User: How can an antibody grip a surface that mixes acidic and basic side chains with exposed backbone and hydrophobic patches? The target is the bacterial UPF0235 protein HY329_02040.

Target sequence: MTAHLDVRVQPGAKRESVTAQPDGSLRVSVRAPALEGRANRAVEELLAKTLGIPRSRVRIIRGESARQKVVEVETLDAEECLRRIGS

Starting Fv: VH: QVQLQQSGAELVRAGSSVKMSCKASGYTSRFSSFNWVKQRPGQGLEWIGYIYAYNGQTSYNEKFKGKTTLTVDRSSSTAYMQLRSLTSEDAAVYFCARSDRSSSSRGPSFFDSWGQGTTLTVSS VL: DIQMTQTTSSLSASLGDRVTISCRASQDIDNVLNWYQQKPDGTVKLLIYYAKHLKSGVPSRFSGSGSGTDYSLTISNLEHEDIATYFCQQGLQLPLTFGGGTKLEIK

Backbone model:
Amino acid sequence: MTAHLDVRVQPGAKRESVTAQPDGSLRVSVRAPALEGRANRAVEELLAKTLGIPRSRVRIIRGESARQKVVEVETLDAEECLRRIGS
Amino acid sequence: QVQLQQSGAELVRAGSSVKMSCKASGYTSRFSSFNWVKQRPGQGLEWIGYIYAYNGQTSYNEKFKGKTTLTVDRSSSTAYMQLRSLTSEDAAVYFCARSDRSSSSRGPSFFDSWGQGTTLTVSS
Amino acid sequence: DIQMTQTTSSLSASLGDRVTISCRASQDIDNVLNWYQQKPDGTVKLLIYYAKHLKSGVPSRFSGSGSGTDYSLTISNLEHEDIATYFCQQGLQLPLTFGGGTKLEIK
């Protein structure tokens, strides 16, 4: 079971957050800057923590150099991901 | 691990309509879409349209608007495609395919599960 | 609409060979390029999504590459089970569109 999440990233934020939007997309803020993949690793780590799963199950698969990304999550479907984020 | 089971082969007279089904098992996300794909020999694969299981939202390839109607029964996880005013051009194998994406506003990007196909033959 | 072109409609290769199947988009599709395998019995499965990501359960001898408008599927160490037709598909914008397919035969 695998979910594909549409994510918009804000790097260099004061606070970290994961917020679901009405259409099912996510807004993700991380402190890490948009440098040398640091923001990408921070996004994967924050999502894994928020979902309560190992980081190895969360991977950016599209938009590595863009703010609009697709993130793959293993072992959960998209509805379960959104449920965990909204709680 | 979603499995898609399509209804059986159809032999239908030209001018009539046909309705075929695609039942998902092991499903699943409210953001999953049922997609329909036409395959004629020598024509390759053509995307017909999608319907979201959650809200019944559809999008059609303009080529198939007026020809097709997509519906879904969420309680049984079954999508339906109706083809109307059948001609010999409609004789094909029709696949249903699943896409799962968390944003309903962006539509499908790839198909991670495919049904076995439904063969439609059109008689004069 | 984005047109997808697979200029090679069929190819023949030997067991153990390495083959490359090409796919070209009429405009930049930003790696939203997927590959499917259709076996002779008609069954279809996803091999690769977003240009290079291998679907779980697909043998590692399959790989994808490319960017922009030019993409490739490579099959290393061909086996009999690889007899199939291979389709590329762009997922960037509607309508979703497929390449014409490349039929692989093994002799």

Reply: It has to suit each kind of chemistry at once. All structures and outcomes here are computed, so better and worse reflect predictions rather than measured affinities. Numbering runs sequentially along each chain; binder residues carry VH or VL, and unmarked residues are the target's.

User: What does VH S29->H/VH F31->V/VL D30->L do?

Reply: VH S29 grazes A78 and E79, VH F31 rests against G24 and L82, and VL D30 forms a salt bridge with R62. The mutant is far less likely to bind, by the model, and has no reliable placement. Lost aromatic bulk and charge pairing could both contribute.

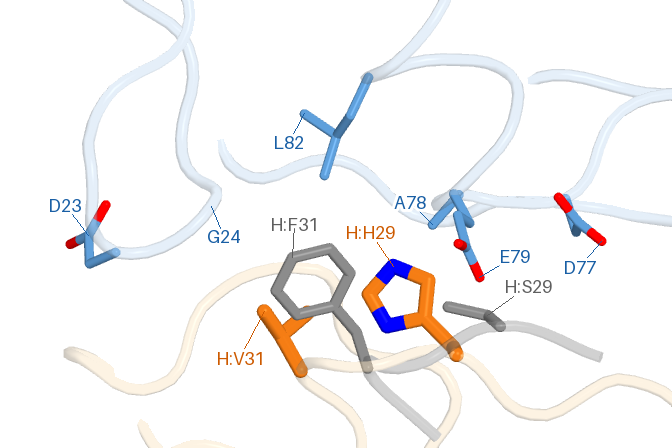
VH S29->H/VH F31->V near G24, A78, E79 and L82, with old side chains gray, new ones orange and target residues blue. Only one of the repeated predictions is pictured each time, with dashes for its possible hydrogen bonds; a bond that most other predictions lack is treated as absent in the text.

User: And VH S29->H/VL Y49->W?

Reply: VH S29 lies at the rim, while framework residue VL Y49 contacts I61 and hydrogen-bonds to E72. Binding is predicted to be severely impaired, with no dependable pose. Tryptophan lacks tyrosine's hydroxyl, but the histidine, shared with the previous mutant, is also suspect.

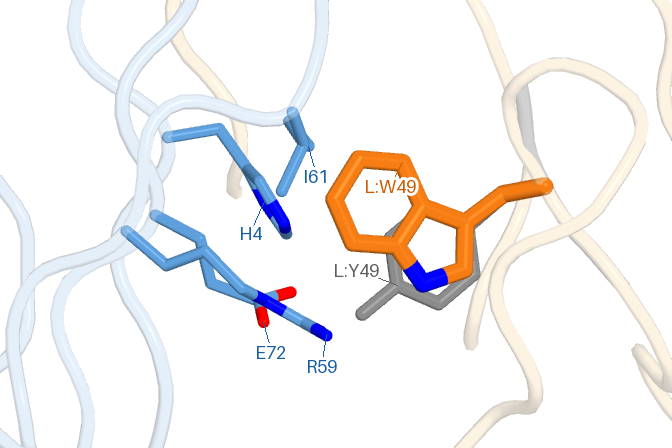
VL Y49->W, overlaid on the earlier pose, near I61 and E72.

User: What about VH D100->L?

Reply: This CDR-H3 aspartate only brushes H4. Predicted binding is essentially unchanged. Leucine skims T2 and VH F31 gains contact with A78 and E79, so the charge here seems dispensable.

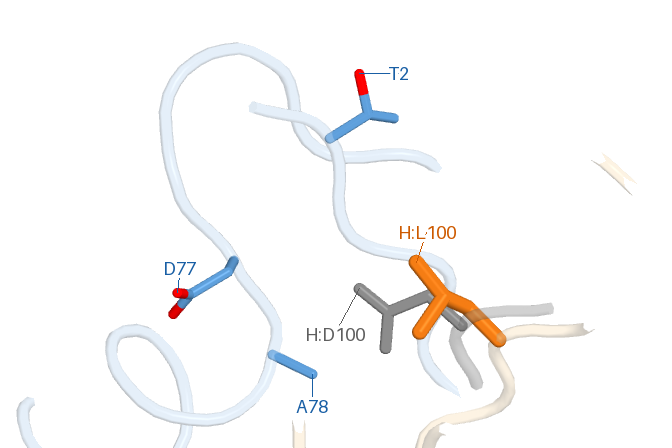
VH D100->L near T2, D77 and A78.

User: And VH D100->Y/VL D30->Y?

Reply: These aspartates respectively brush H4 and pair with R62. The model makes this mutant much less likely to bind and cannot place it with confidence. Crowding or the lost salt bridge may be responsible.

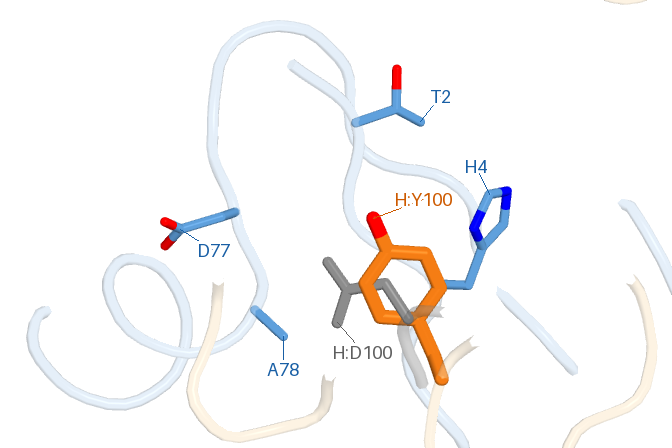
VH D100->Y, overlaid on the earlier pose, near T2, H4 and A78.

User: How does VH S105->N fare?

Reply: The serine touches and hydrogen-bonds to D23. The prediction hardly moves. Asparagine keeps both interactions, suggesting that either small polar residue serves.

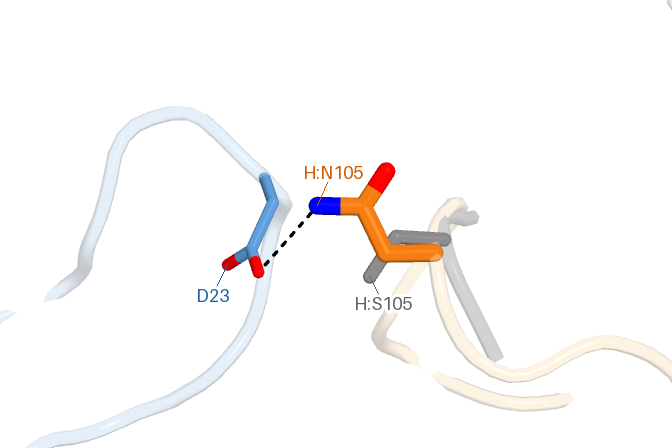
VH S105->N beside D23.

User: And VH S104->Q?

Reply: VH S104 bonds to D23 backbone to backbone. The mutant is about as likely to bind, by the model. That bond persists, and a new one from the VH S103 backbone to D6 brings no evident benefit. The starting design remains the current lead.

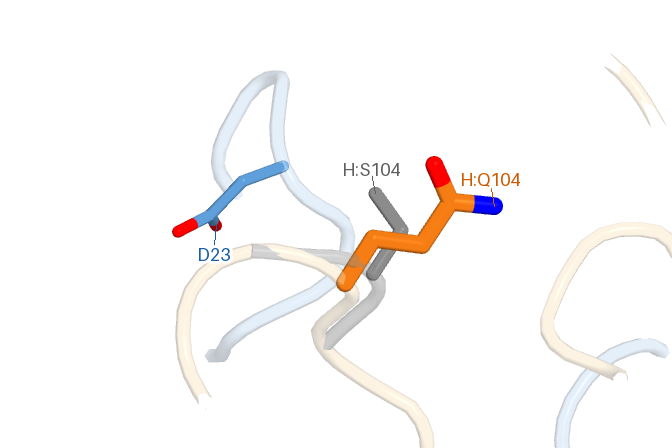
VH S104->Q beside D23.

User: What about VH S104->L?

Reply: Again the serine's contact is its backbone bond to D23. This replacement is predicted to improve binding and gives the current lead. The bond stays, VH S102 adds a backbone pairing with S25, and VH S29 and VH F31 settle against E79 and A78. Leucine gains no contact itself, so it may shape the loop in a way glutamine does not.

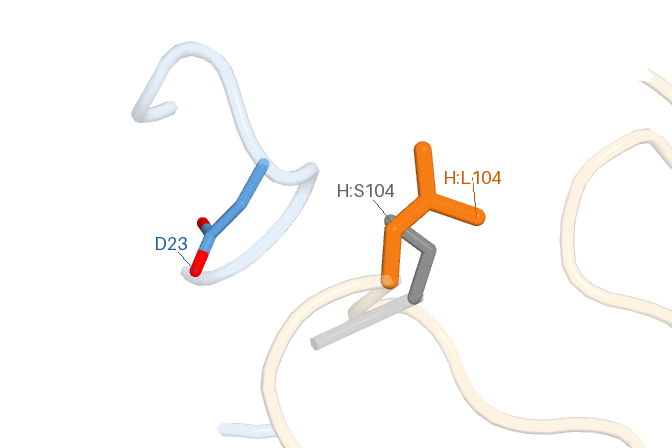
VH S104->L beside D23.

User: And VH R30->L?

Reply: In the current lead, this arginine lies against E79, with a salt bridge and a backbone hydrogen bond. Predicted binding is impaired. Leucine still touches E79 but makes neither bond, and the pairing of VH S102 with S25 disappears despite small gains elsewhere. This acidic helix probably favors a positive partner.

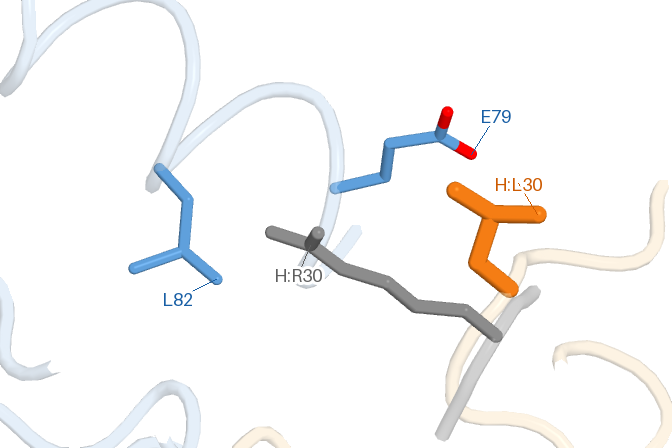
VH R30->L near E79 and L82.

User: What happens with VH D100->E/VH F110->L/VL V32->D?

Reply: Both VH residues now just graze H4, and VL V32 leans against R62. The mutant is more likely to bind, by the model, and becomes the current lead. VL D32 forms a salt bridge with R62, as VH R106 does with D6, while the VH replacements stay peripheral. Better charge pairing is plausible, though this mutant cannot apportion credit.

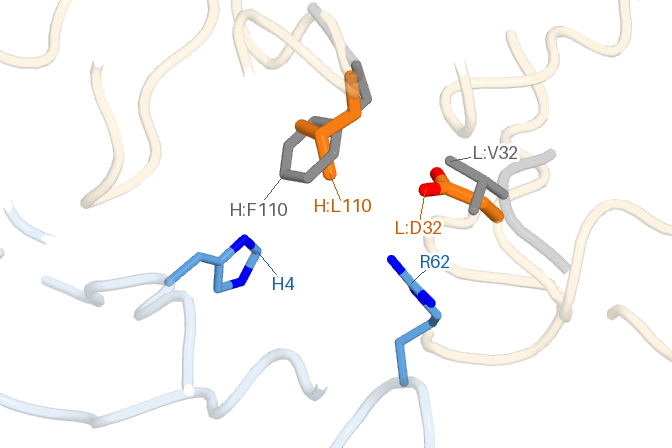
VL V32->D/VH F110->L near R62 and H4.

User: And VH S103->L?

Reply: The serine contacts D6 and hydrogen-bonds to D23. Leucine is predicted to impair binding. It touches both aspartates and bonds to D6 through its backbone, but the hydroxyl bond is gone, VH S105 leaves D23, and VH S102 releases S25. Hydrophobic bulk seems to disturb this polar network.

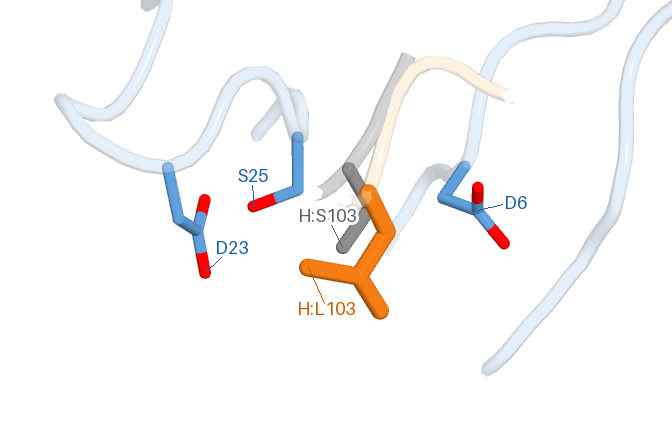
VH S103->L among D6, D23 and S25.

User: What does VL D32->N do?

Reply: The aspartate pairs with R62. By the model, the mutant is less likely to bind. Asparagine is similar in size yet scarcely reaches R62, which points to the negative charge as the useful feature.

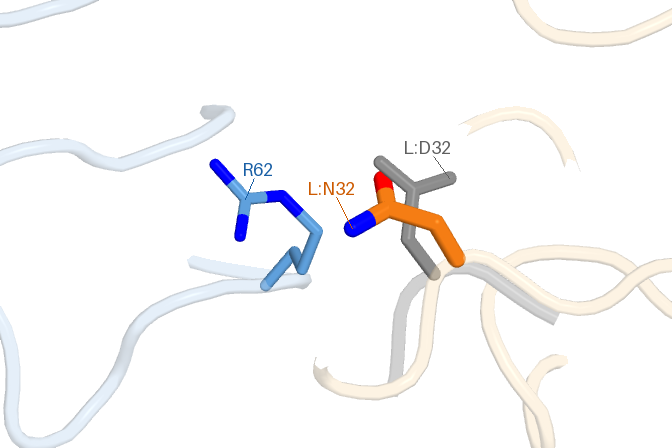
VL D32->N beside R62.

User: And VH S103->G/VL Y50->K?

Reply: VH S103 engages D6 and D23, while VL Y50 covers I61, R62 and V70. Predicted binding falls sharply, and no trustworthy pose emerges. Glycine may loosen the loop, and lysine would put positive charge beside R62 in place of a ring; either could be responsible.

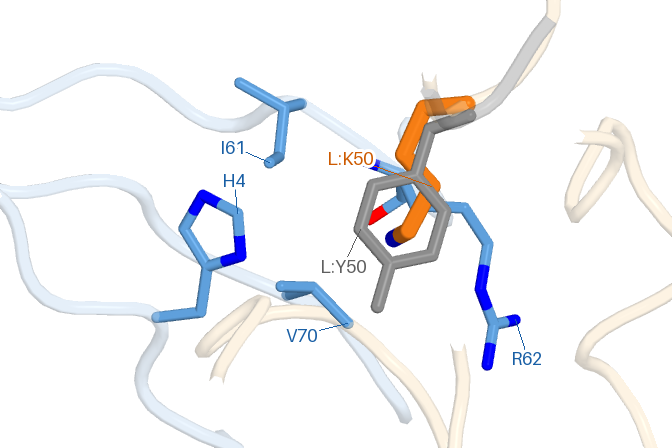
VL Y50->K, overlaid on the earlier pose, near I61, R62 and V70.

User: How about VH S102->N/VH S103->K/VL D30->Q?

Reply: VH S102 touches L5, pairs with the H4 and S25 backbones, and bonds to those of D6 and G24. VH S103 bonds to D23, and VL D30 pairs with R62. Together the replacements are predicted to impair binding greatly. Asparagine loses the H4 and S25 pairings, lysine forms no salt bridge despite the nearby acids, and glutamine offers R62 only hydrogen bonds. Larger residues probably fit this stretch of CDR-H3 poorly, though none is tested alone here.

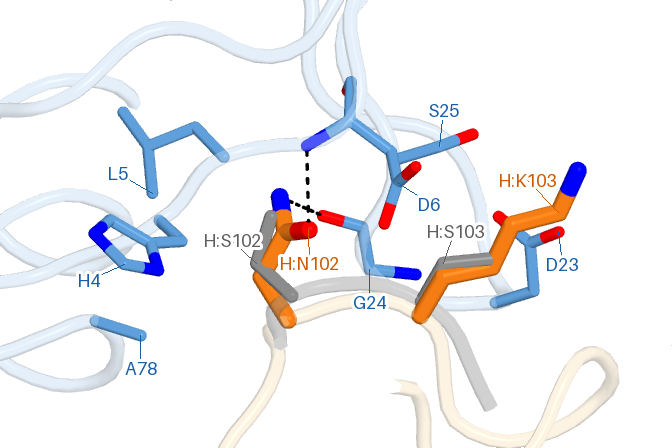
VH S102->N/VH S103->K near H4, L5, D6, D23, G24 and S25.

User: And VH F31->S/VL D30->L?

Reply: The phenylalanine nestles against G24, A78 and L82, and the aspartate pairs with R62. This mutant is less likely to bind, by the model. Serine merely brushes A78, leucine hardly meets R62, and VH S102 loses S25. Lost packing and lost charge are both plausible causes.

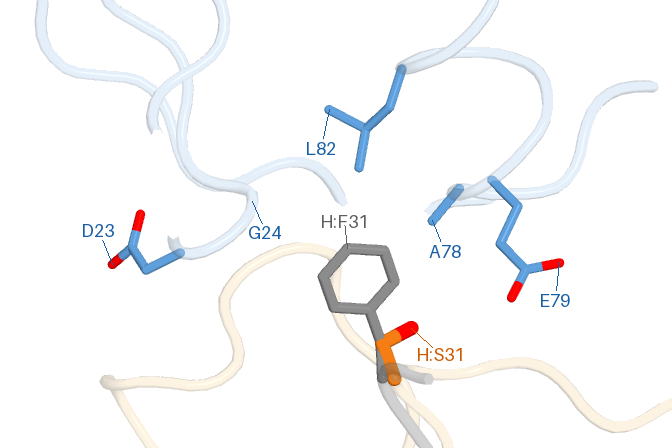
VH F31->S near G24, A78 and L82.

User: What about VH Y27->K/VH S32->V?

Reply: VH Y27 touches D77, and VH S32 has no persistent target contact. The pair is predicted to improve binding and is carried into the current lead. Neither new residue contacts the target steadily, although VL D32 sits closer against R62. The contacts do not explain the gain; lysine might feel the acidic helix from a distance.

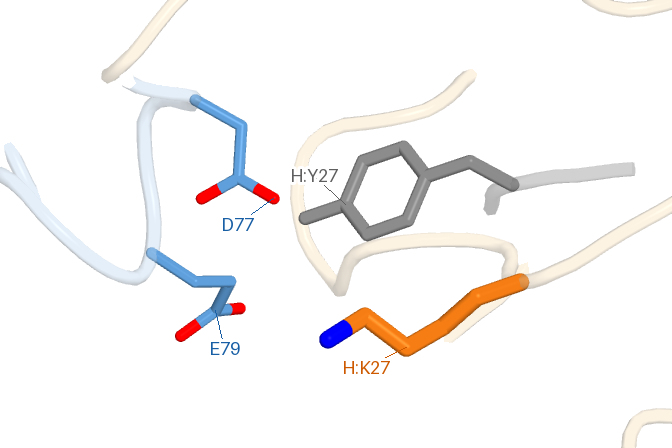
VH Y27->K near D77 and E79.

User: And VH R106->F?

Reply: The arginine forms a salt bridge with D6 and a hydrogen bond to Q68. The model predicts impaired binding. Phenylalanine only rests against D6, and the bonds from VL D30 to R62 and VL H53 to the I61 backbone also vanish. The arginine may help position both chains.

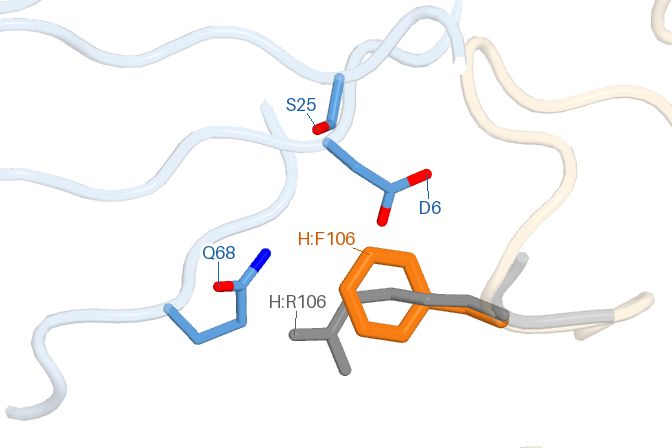
VH R106->F near D6, S25 and Q68.

User: Which design comes out best overall?

Reply: The one carrying VH Y27->K/VH S32->V/VH D100->E/VH S104->L/VH F110->L/VL V32->D. By the model, it is far more likely to bind than the start, with a confidently predicted interface.

Final Fv: VH: QVQLQQSGAELVRAGSSVKMSCKASGKTSRFVSFNWVKQRPGQGLEWIGYIYAYNGQTSYNEKFKGKTTLTVDRSSSTAYMQLRSLTSEDAAVYFCARSERSSLSRGPSLFDSWGQGTTLTVSS VL: DIQMTQTTSSLSASLGDRVTISCRASQDIDNDLNWYQQKPDGTVKLLIYYAKHLKSGVPSRFSGSGSGTDYSLTISNLEHEDIATYFCQQGLQLPLTFGGGTKLEIK

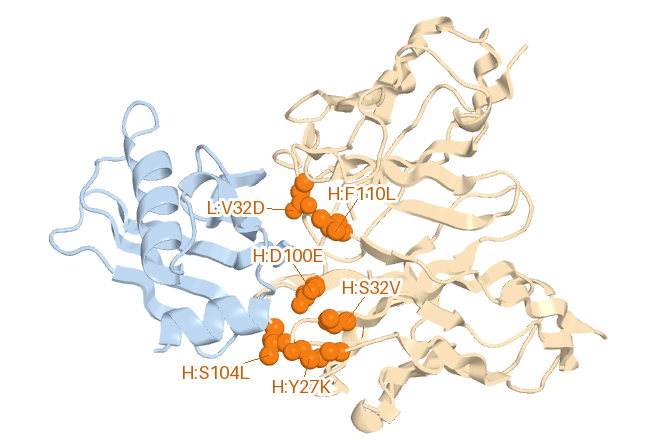
The final complex, with the target pale blue, the binder pale orange and changed side chains as orange spheres.

User: What does this target want from a binder?

Reply: The predictions favor complementary charges: arginines at VH 101 and VH 106 for D6, arginine at VH 30 for E79, and aspartates at VL 30 and VL 32 for R62. They favor small polar residues at VH 102, VH 103 and VH 105, where CDR-H3 hydrogen-bonds to the target's backbone and D23, with leucine at VH 104.

The favored designs also keep VH F31 against G24, A78 and L82, and VL Y49 and VL Y50 over I61, E72 and V70, though these rings change only in combined mutants. The predictions argue against neutralizing the salt bridges, enlarging VH S103, or stripping away that aromatic cover.